# Nanobody variants against a Xanthomonadales glutaredoxin domain

The starting design is a 124-residue nanobody set against a glutaredoxin domain-containing protein from Xanthomonadales. Nothing here is measured: the structures and the effects on binding are all computed predictions.

Target sequence: MTGIVLLAALVWNAKREIDRADPRRQTGDSGIVMLGASWCGYCKRLKAALEQARVPYTELDVEDGGAGHDAFVALGGRGVPVTVIGQDVVYGYNTTRLGQLLAERGHAVQLQ

Starting design: EVQLLESGGGEVQPGGSLRLSCAASGFTVSDYPMSWYRQAPGKQREWVSTISSDGNTYYAESVKGRFTISRDNAKNTLYLQMSSLRAEDTAVYYCARWKTVVRGDIYIYILDVWGQGTLVTVKP

Co-folded model of the target and the binder:
């Protein structure tokens, strides 16, 4: 009985930590978070395009061992880049989907 | 056939050292970003260290100054030198490869190959 209750508490705590790390808790309808790594060429290309178009965004590094890693795990932890736009999650450098979501929020971004 | 095979785990006293090896076959280790991850019992797998294809190294805050990632291109092997080991470092350690995947206009780096893991136990 006591061991089962302790195990259930540990599972509930782990789930709450994962949920807290999800960037969609902070992005609302239009906030933008990019998860990347410093060696990632497509991450650099996406970042450069957003900066050229003066799109406000937050960059998190999945390898910094903090918020970026925790967000990466919360969103599936499979690959980079991952871009959160409002409540949508875009896996990879997907120029079509990124272009659509950014345009819906008034951003004209050149993605190549 | 692409494979990763970890070795070098074992039991060690606090403050001790171990060197983990990850022998790669079917690809050249220096062509890909390579990472070490670890997983303690009942916890999620966590990132430890990465070496990029151009040789730059990156470390989790919890291991900075204690662990060193490296590779030997002649042996096609990735290493993790661990020192000043603590009870919190007890885990199964995995090496993994990042690979570019391209599907239409979608470009992503994914962790596509994992080793089987090697157990490191730091005695209390």
């Amino acid at each position: 009985m006591t061991g089962i209750v302790l195990l259930a508490a540990l599972v509930w705590n782990a789930k709450r930590e994962i949920d807290r790390a999800d960037p969609r808790r902070q992005t609302g309808d239009s906030g933008i978070v990019m998860l990347g790594a410093s060696w990632c060429g497509y991450c650099k290309r996406l970042k450069a395009a957003l900066e050229q178009a003066r799109v406000p965004y937050t960059e998190l590094d999945v390898e910094d061992g903090g918020a970026g890693h925790d967000a990466f795990v919360a969103l599936g932890g499979r690959g980079v880049p991952v871009t959160v736009i409002g409540q949508d999650v875009v896996y990879g450098y997907n120029t079509t989907r990124l272009g659509q979501l950014l345009a819906e929020r008034g951003h004209a971004v050149q993605l190549q | 056939e692409v494979q990763l095979l970890e070795s070098g785990g074992g039991e060690v006293q606090p403050g001790g050292s171990l060197r983990l090896s990850c022998a790669a076959s079917g690809f050249t280790v220096s062509d890909y970003p390579m990472s070490w991850y670890r997983q303690a019992p009942g916890k999620q797998r966590e990132w430890v260290s990465t070496i990029s294809s151009d040789g730059n190294t990156y470390y989790a805050e919890s291991v900075k100054g204690r662990f060193t990632i490296s590779r030997d291109n002649a042996k096609n092997t990735l290493y993790l030198q661990m020192s000043s080991l603590r009870a919190e470092d007890t885990a199964v350690y995995y090496c993994a490869r990042w690979k570019t995947v391209v599907r239409g206009d979608i470009y992503i780096y994914i962790l596509d190959v994992w080793g089987q893991g090697t157990l490191v136990t730091v005695k209390p």

Residues are numbered sequentially along each chain, not by an antibody scheme. The binder's CDR3 lies along the target's loops, where binder Y107, Y109 and L111 make backbone hydrogen bonds to target Y93, V80 and R78, respectively. Target W39 is surrounded by binder P33, T50, Y58, W98 and Y109, while target E63 meets binder W47 and T50. This design is the first running best.

1. W98M, in CDR3, is predicted to diminish binding. The tryptophan rests against target W39 and G79, whereas methionine reaches only W39. Binder P33 also loses W39 and binder T100 loses target Y42, although the framework gains contacts. A flexible chain probably fills this space less well than a broad ring.

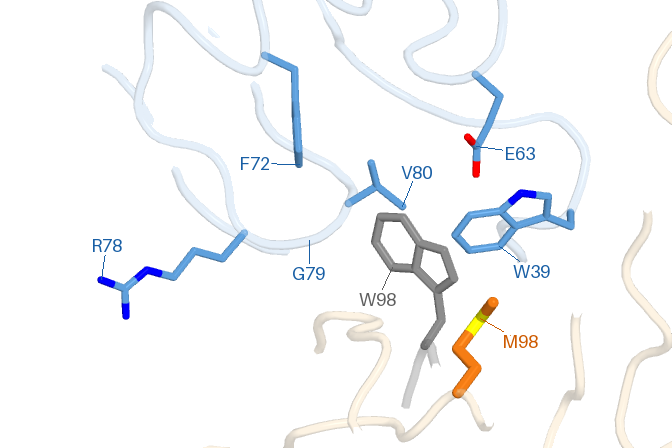
W98M, with the old side chain in gray, the new one in orange, and target W39, E63, F72 and R78 to V80 in blue. The close-ups each come from a single predicted structure, whose polar contacts are dashed; a bond that most other predictions lack is treated as absent in the text.

2. With Y109R, in CDR3, predicted affinity decreases sharply. The tyrosine lies against target W39, C40 and Y42, but the arginine variant cannot be placed reliably on the target. There are no new contacts to interpret, though a charged group plausibly suits this largely nonpolar patch poorly.

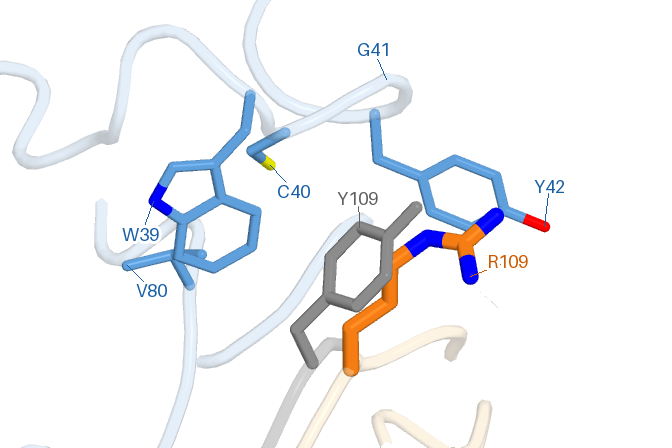
Y109R beside target W39, C40, Y42 and V80.

3. Y107V, also in CDR3, is computed to be favorable and becomes the running best. Valine keeps the contact with target Y42 and the backbone hydrogen bond to target Y93, but gives up the ring's packing against Y93. Binder T100 loses Y42 as well. These losses do not explain the gain.

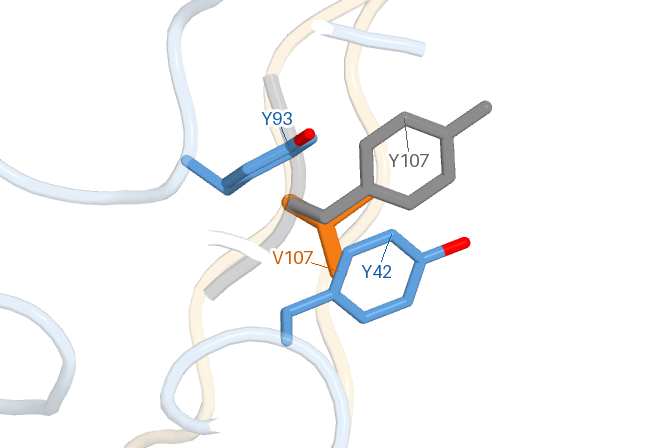
Y107V with target Y42 and Y93.

4. Computed binding goes down with Y109H. Histidine retains target W39, C40 and V80, including the backbone bond, but no longer meets target Y42. The smaller, more polar ring seems to cover the patch less completely, and tyrosine stays.

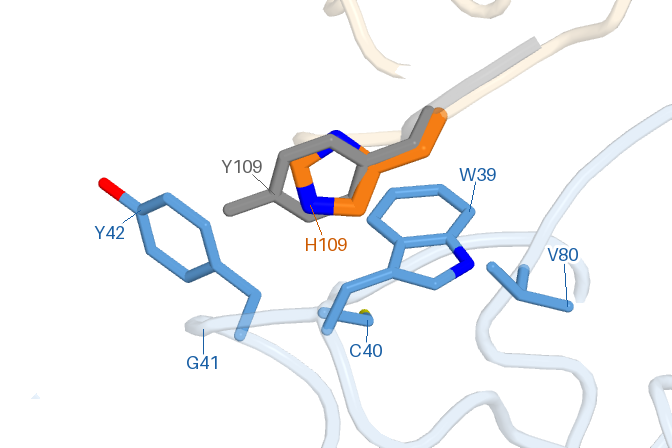
Y109H among target W39, C40, Y42 and V80.

5. The CDR3 pair D105T and Y109F is computed to be unfavorable. Aspartate hydrogen-bonds to target T95 and T96, while threonine only grazes target Y93 and T95. Phenylalanine keeps target W39, C40 and Y42 and the backbone bond to V80, but no longer nestles against V80. Either mutation could be responsible in this design.

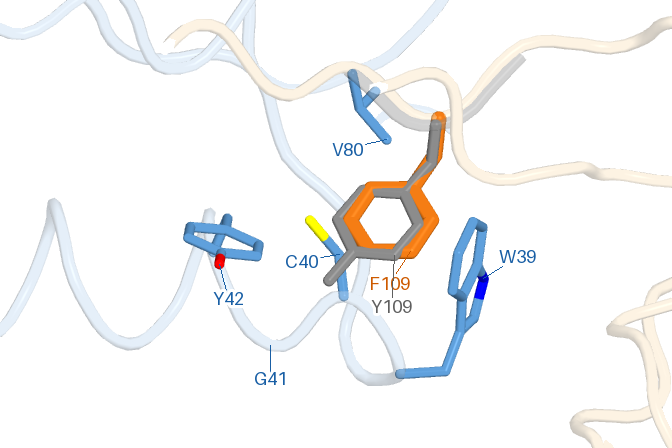
Y109F near target W39, C40, Y42 and V80.

6. Predicted affinity decreases with I108M. This CDR3 isoleucine sits against target G79, V80, Y91 and G92. Methionine loses V80, and binder D105 loses its hydrogen bond to target T95. A compact, branched side chain may fit here better than a long, flexible one.

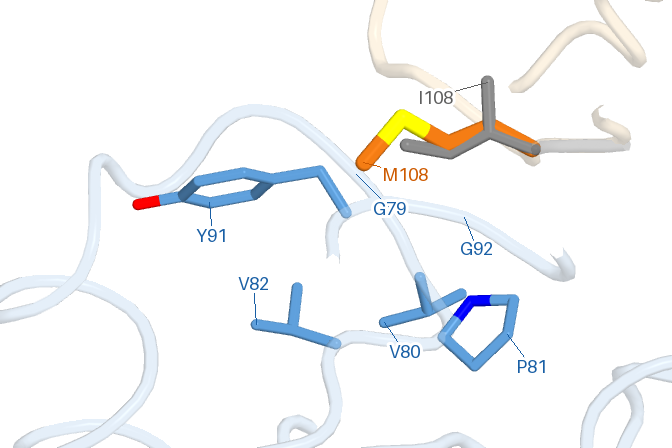
I108M with target G79, V80, Y91 and G92.

7. I110F, in CDR3, is predicted to diminish binding greatly. Isoleucine leans on target R78, whereas phenylalanine only brushes R78 and G79, and binder I108 loses target V80. The bulkier ring may disturb how the loop settles, though these modest contact changes hardly account for so large a drop.

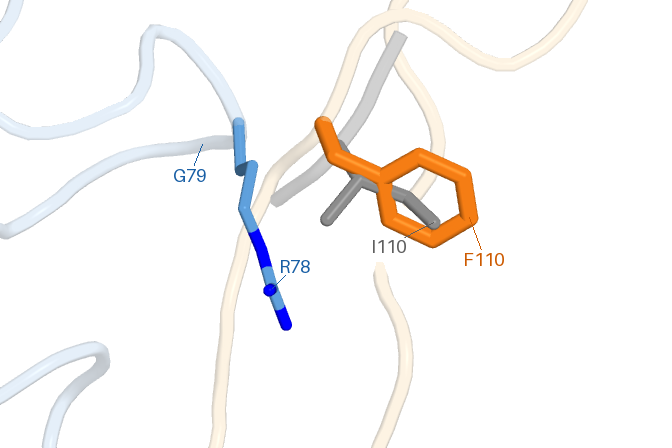
I110F next to target R78 and G79.

8. Y58R, in CDR2, is predicted to boost binding and joins V107 in the running best. Tyrosine lies against target S38 and W39. Arginine instead forms salt bridges with target D61 and E63 and hydrogen-bonds to S38 and the E63 backbone. Nearby, binder S52 gains contact with W39 and binder T50 with E63, while binder W47 loses a hydrogen bond to E63. The likely benefit is a long, positive side chain reaching an acidic patch.

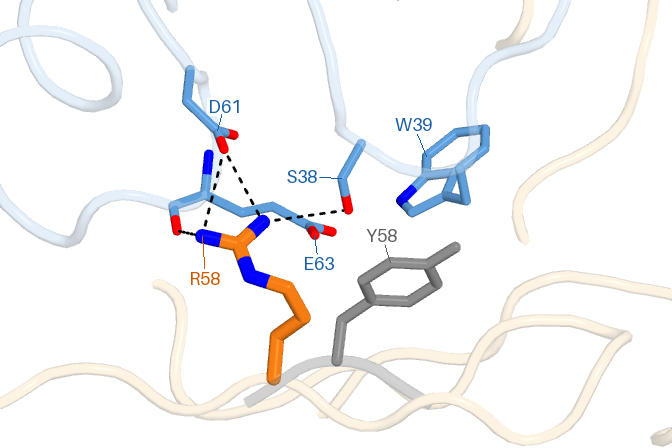
Y58R with target S38, W39, D61 and E63.

9. S35N in CDR1, together with V107F, leaves predicted affinity about the same, so neither is kept. Serine and asparagine both merely skim target E63. Phenylalanine adds packing against target Y93 and binder W98 reaches target V80, but hydrogen bonds from binder R58 to target S38 and from binder Y109 to the target Y42 backbone disappear. The gains and losses may cancel.

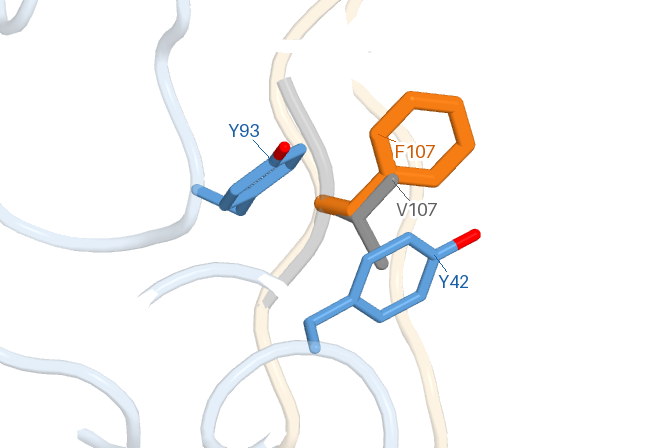
V107F beside target Y42 and Y93.

10. P33N in CDR1, combined with V107G, is computed to be neutral, and the running best stands. Asparagine touches target W39 as proline does. Glycine gives up target Y42 but keeps the backbone bond to target Y93. Binder D105 gains bonds to the backbone of target T95 and T96, while losses include binder S52's contact with W39. In this combination, position 107 appears to manage without a side chain.

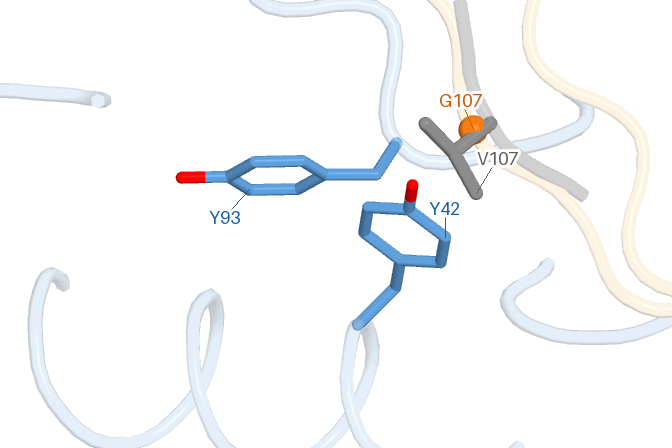
V107G near target Y42 and Y93.

11. Computed binding goes up with T100D and V107Y, and both enter the running best alongside R58. In CDR3, T100 has no stable partner, whereas aspartate rests against target Y42. The returning tyrosine again lies against target Y93. Binder D105 gains backbone bonding with target T95, and binder W98 picks up target V80, although binder Y109 loses its packing there and its bond to the Y42 backbone. Since valine is preferred in design 3, it is tempting to credit the aspartate, but the background differs and neither mutation is isolated here.

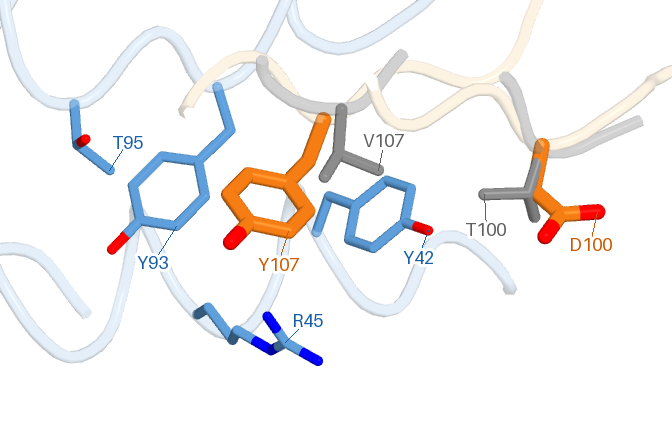
V107Y and T100D with target Y42, R45, Y93 and T95.

12. D105T alone makes little difference to computed binding and is not carried forward. Threonine preserves the backbone-to-backbone bond with target T95 and a hydrogen bond to target T96, while shedding aspartate's other bonds to them. A small polar residue seems sufficient at this helix. That points toward Y109F as the cost in design 5, though the backgrounds are not identical.

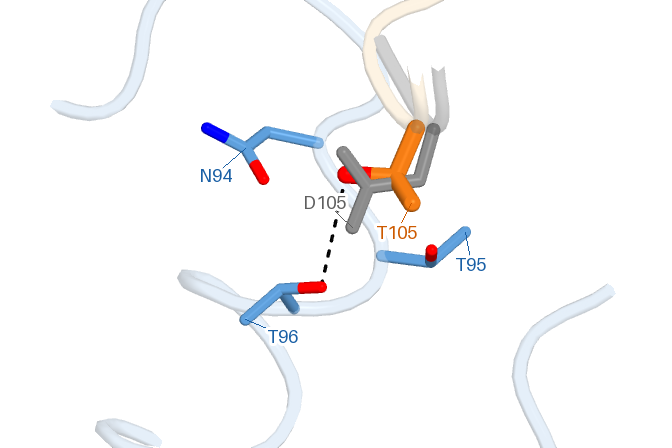
D105T alongside target N94, T95 and T96.

13. Together, W98N and I110L are computed to be highly unfavorable. In the running best, W98 spans target W39, F72, G79 and V80, while I110 only just reaches target R78 and G79. The variant has no dependable bound arrangement. Losing the large ring is a plausible cause, in line with design 1, but design 7 shows that position 110 is sensitive too.

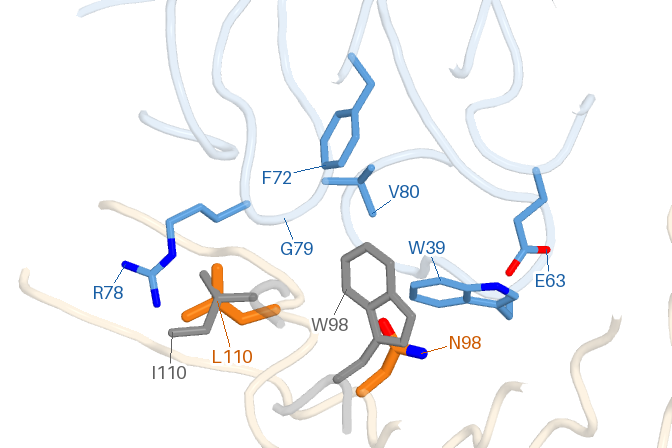
W98N and I110L with target W39, F72, R78, G79 and V80.

14. Predicted affinity decreases when Y107I is paired with Y109S. Both backbone bonds survive, but isoleucine loses the packing against target Y93, and serine keeps target W39 while losing C40 and Y42. Binder W98 also loses target F72, G79 and V80. Given the tolerance at position 107 in other designs, the small serine is the likelier cause.

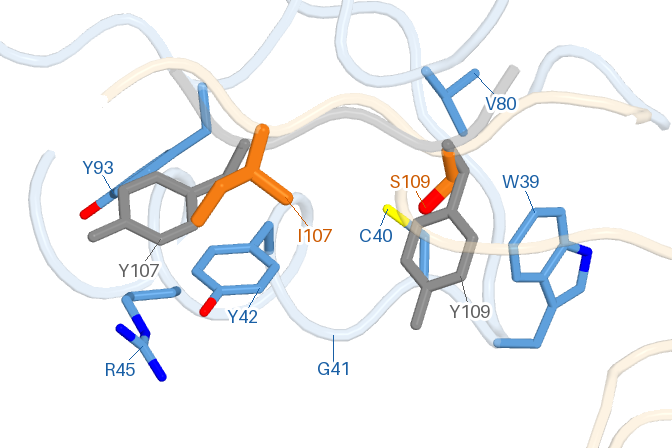
Y109S and Y107I among target W39, C40, Y42, V80 and Y93.

15. With D100S and I108T, computed binding is essentially unchanged, and the running best remains. Serine keeps the contact with target Y42 and adds a hydrogen bond to it. Threonine holds target G79 and G92 but loses Y91, and binder L111 loses target F72. Threonine's isoleucine-like branching may make it acceptable, or the mutations may offset each other.

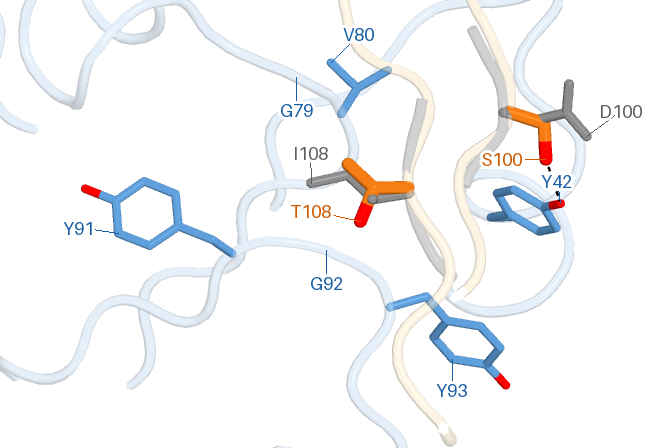
I108T and D100S near target Y42, G79, Y91 and G92.

16. Y109I with L111Y, both in CDR3, is predicted to diminish binding severely. Position 109 still meets target W39, C40 and Y42, position 111 still meets target F72, and both keep their backbone bonds. The losses lie elsewhere: binder W98 parts from target F72 and G79, and binder R58 from the target E63 backbone. The new shapes may unsettle their neighbors, but the effect cannot be assigned to either mutation.

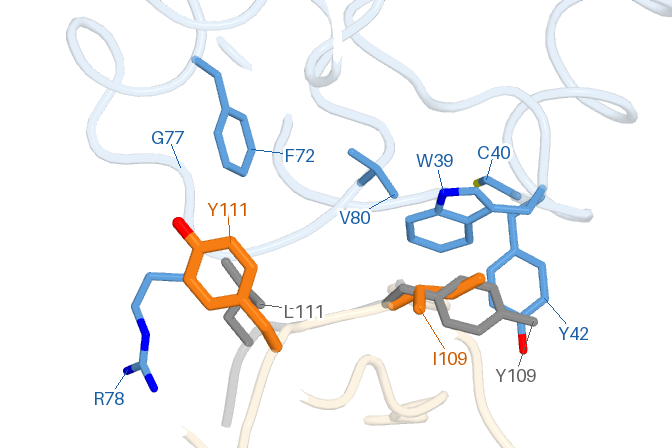
Y109I and L111Y with target W39, C40, Y42, F72, R78 and V80.

The best overall is design 11, whose predicted binding is far better than that of the start. It differs only by Y58R and T100D, because position 107 returns to tyrosine.

Final design: EVQLLESGGGEVQPGGSLRLSCAASGFTVSDYPMSWYRQAPGKQREWVSTISSDGNTRYAESVKGRFTISRDNAKNTLYLQMSSLRAEDTAVYYCARWKDVVRGDIYIYILDVWGQGTLVTVKP

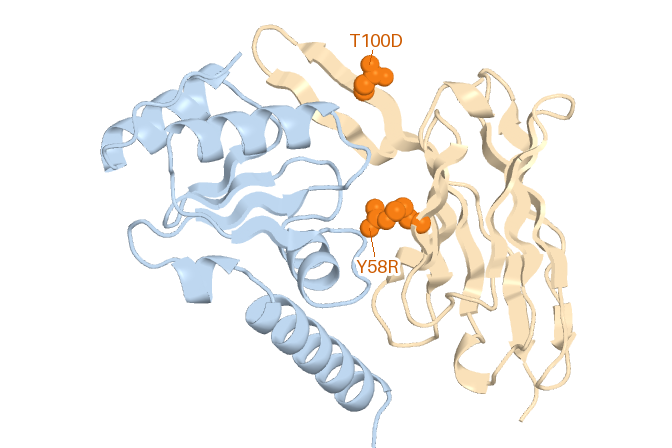
The whole final complex, with the target in pale blue, the binder in pale orange, and the Y58R and T100D side chains as orange spheres.

Against this target, the predictions favor a CDR3 whose backbone pairs with target R78, V80 and Y93, supported by large aromatic side chains. Tryptophan at binder position 98 and tyrosine at 109 cover the surface around target W39, and every design replacing either fares worse. The predictions also favor arginine at binder position 58, facing target D61 and E63, and branched side chains along the loop: isoleucine at 108 and 110, with leucine retained at 111.

There is more latitude at binder position 107, and small polar residues appear to serve at 100, beside target Y42, and at 105, beside target T95 and T96. The changes to avoid, on these predictions, are smaller side chains at 98, smaller or charged ones at 109, methionine at 108, phenylalanine at 110, and the combination of Y109I with L111Y.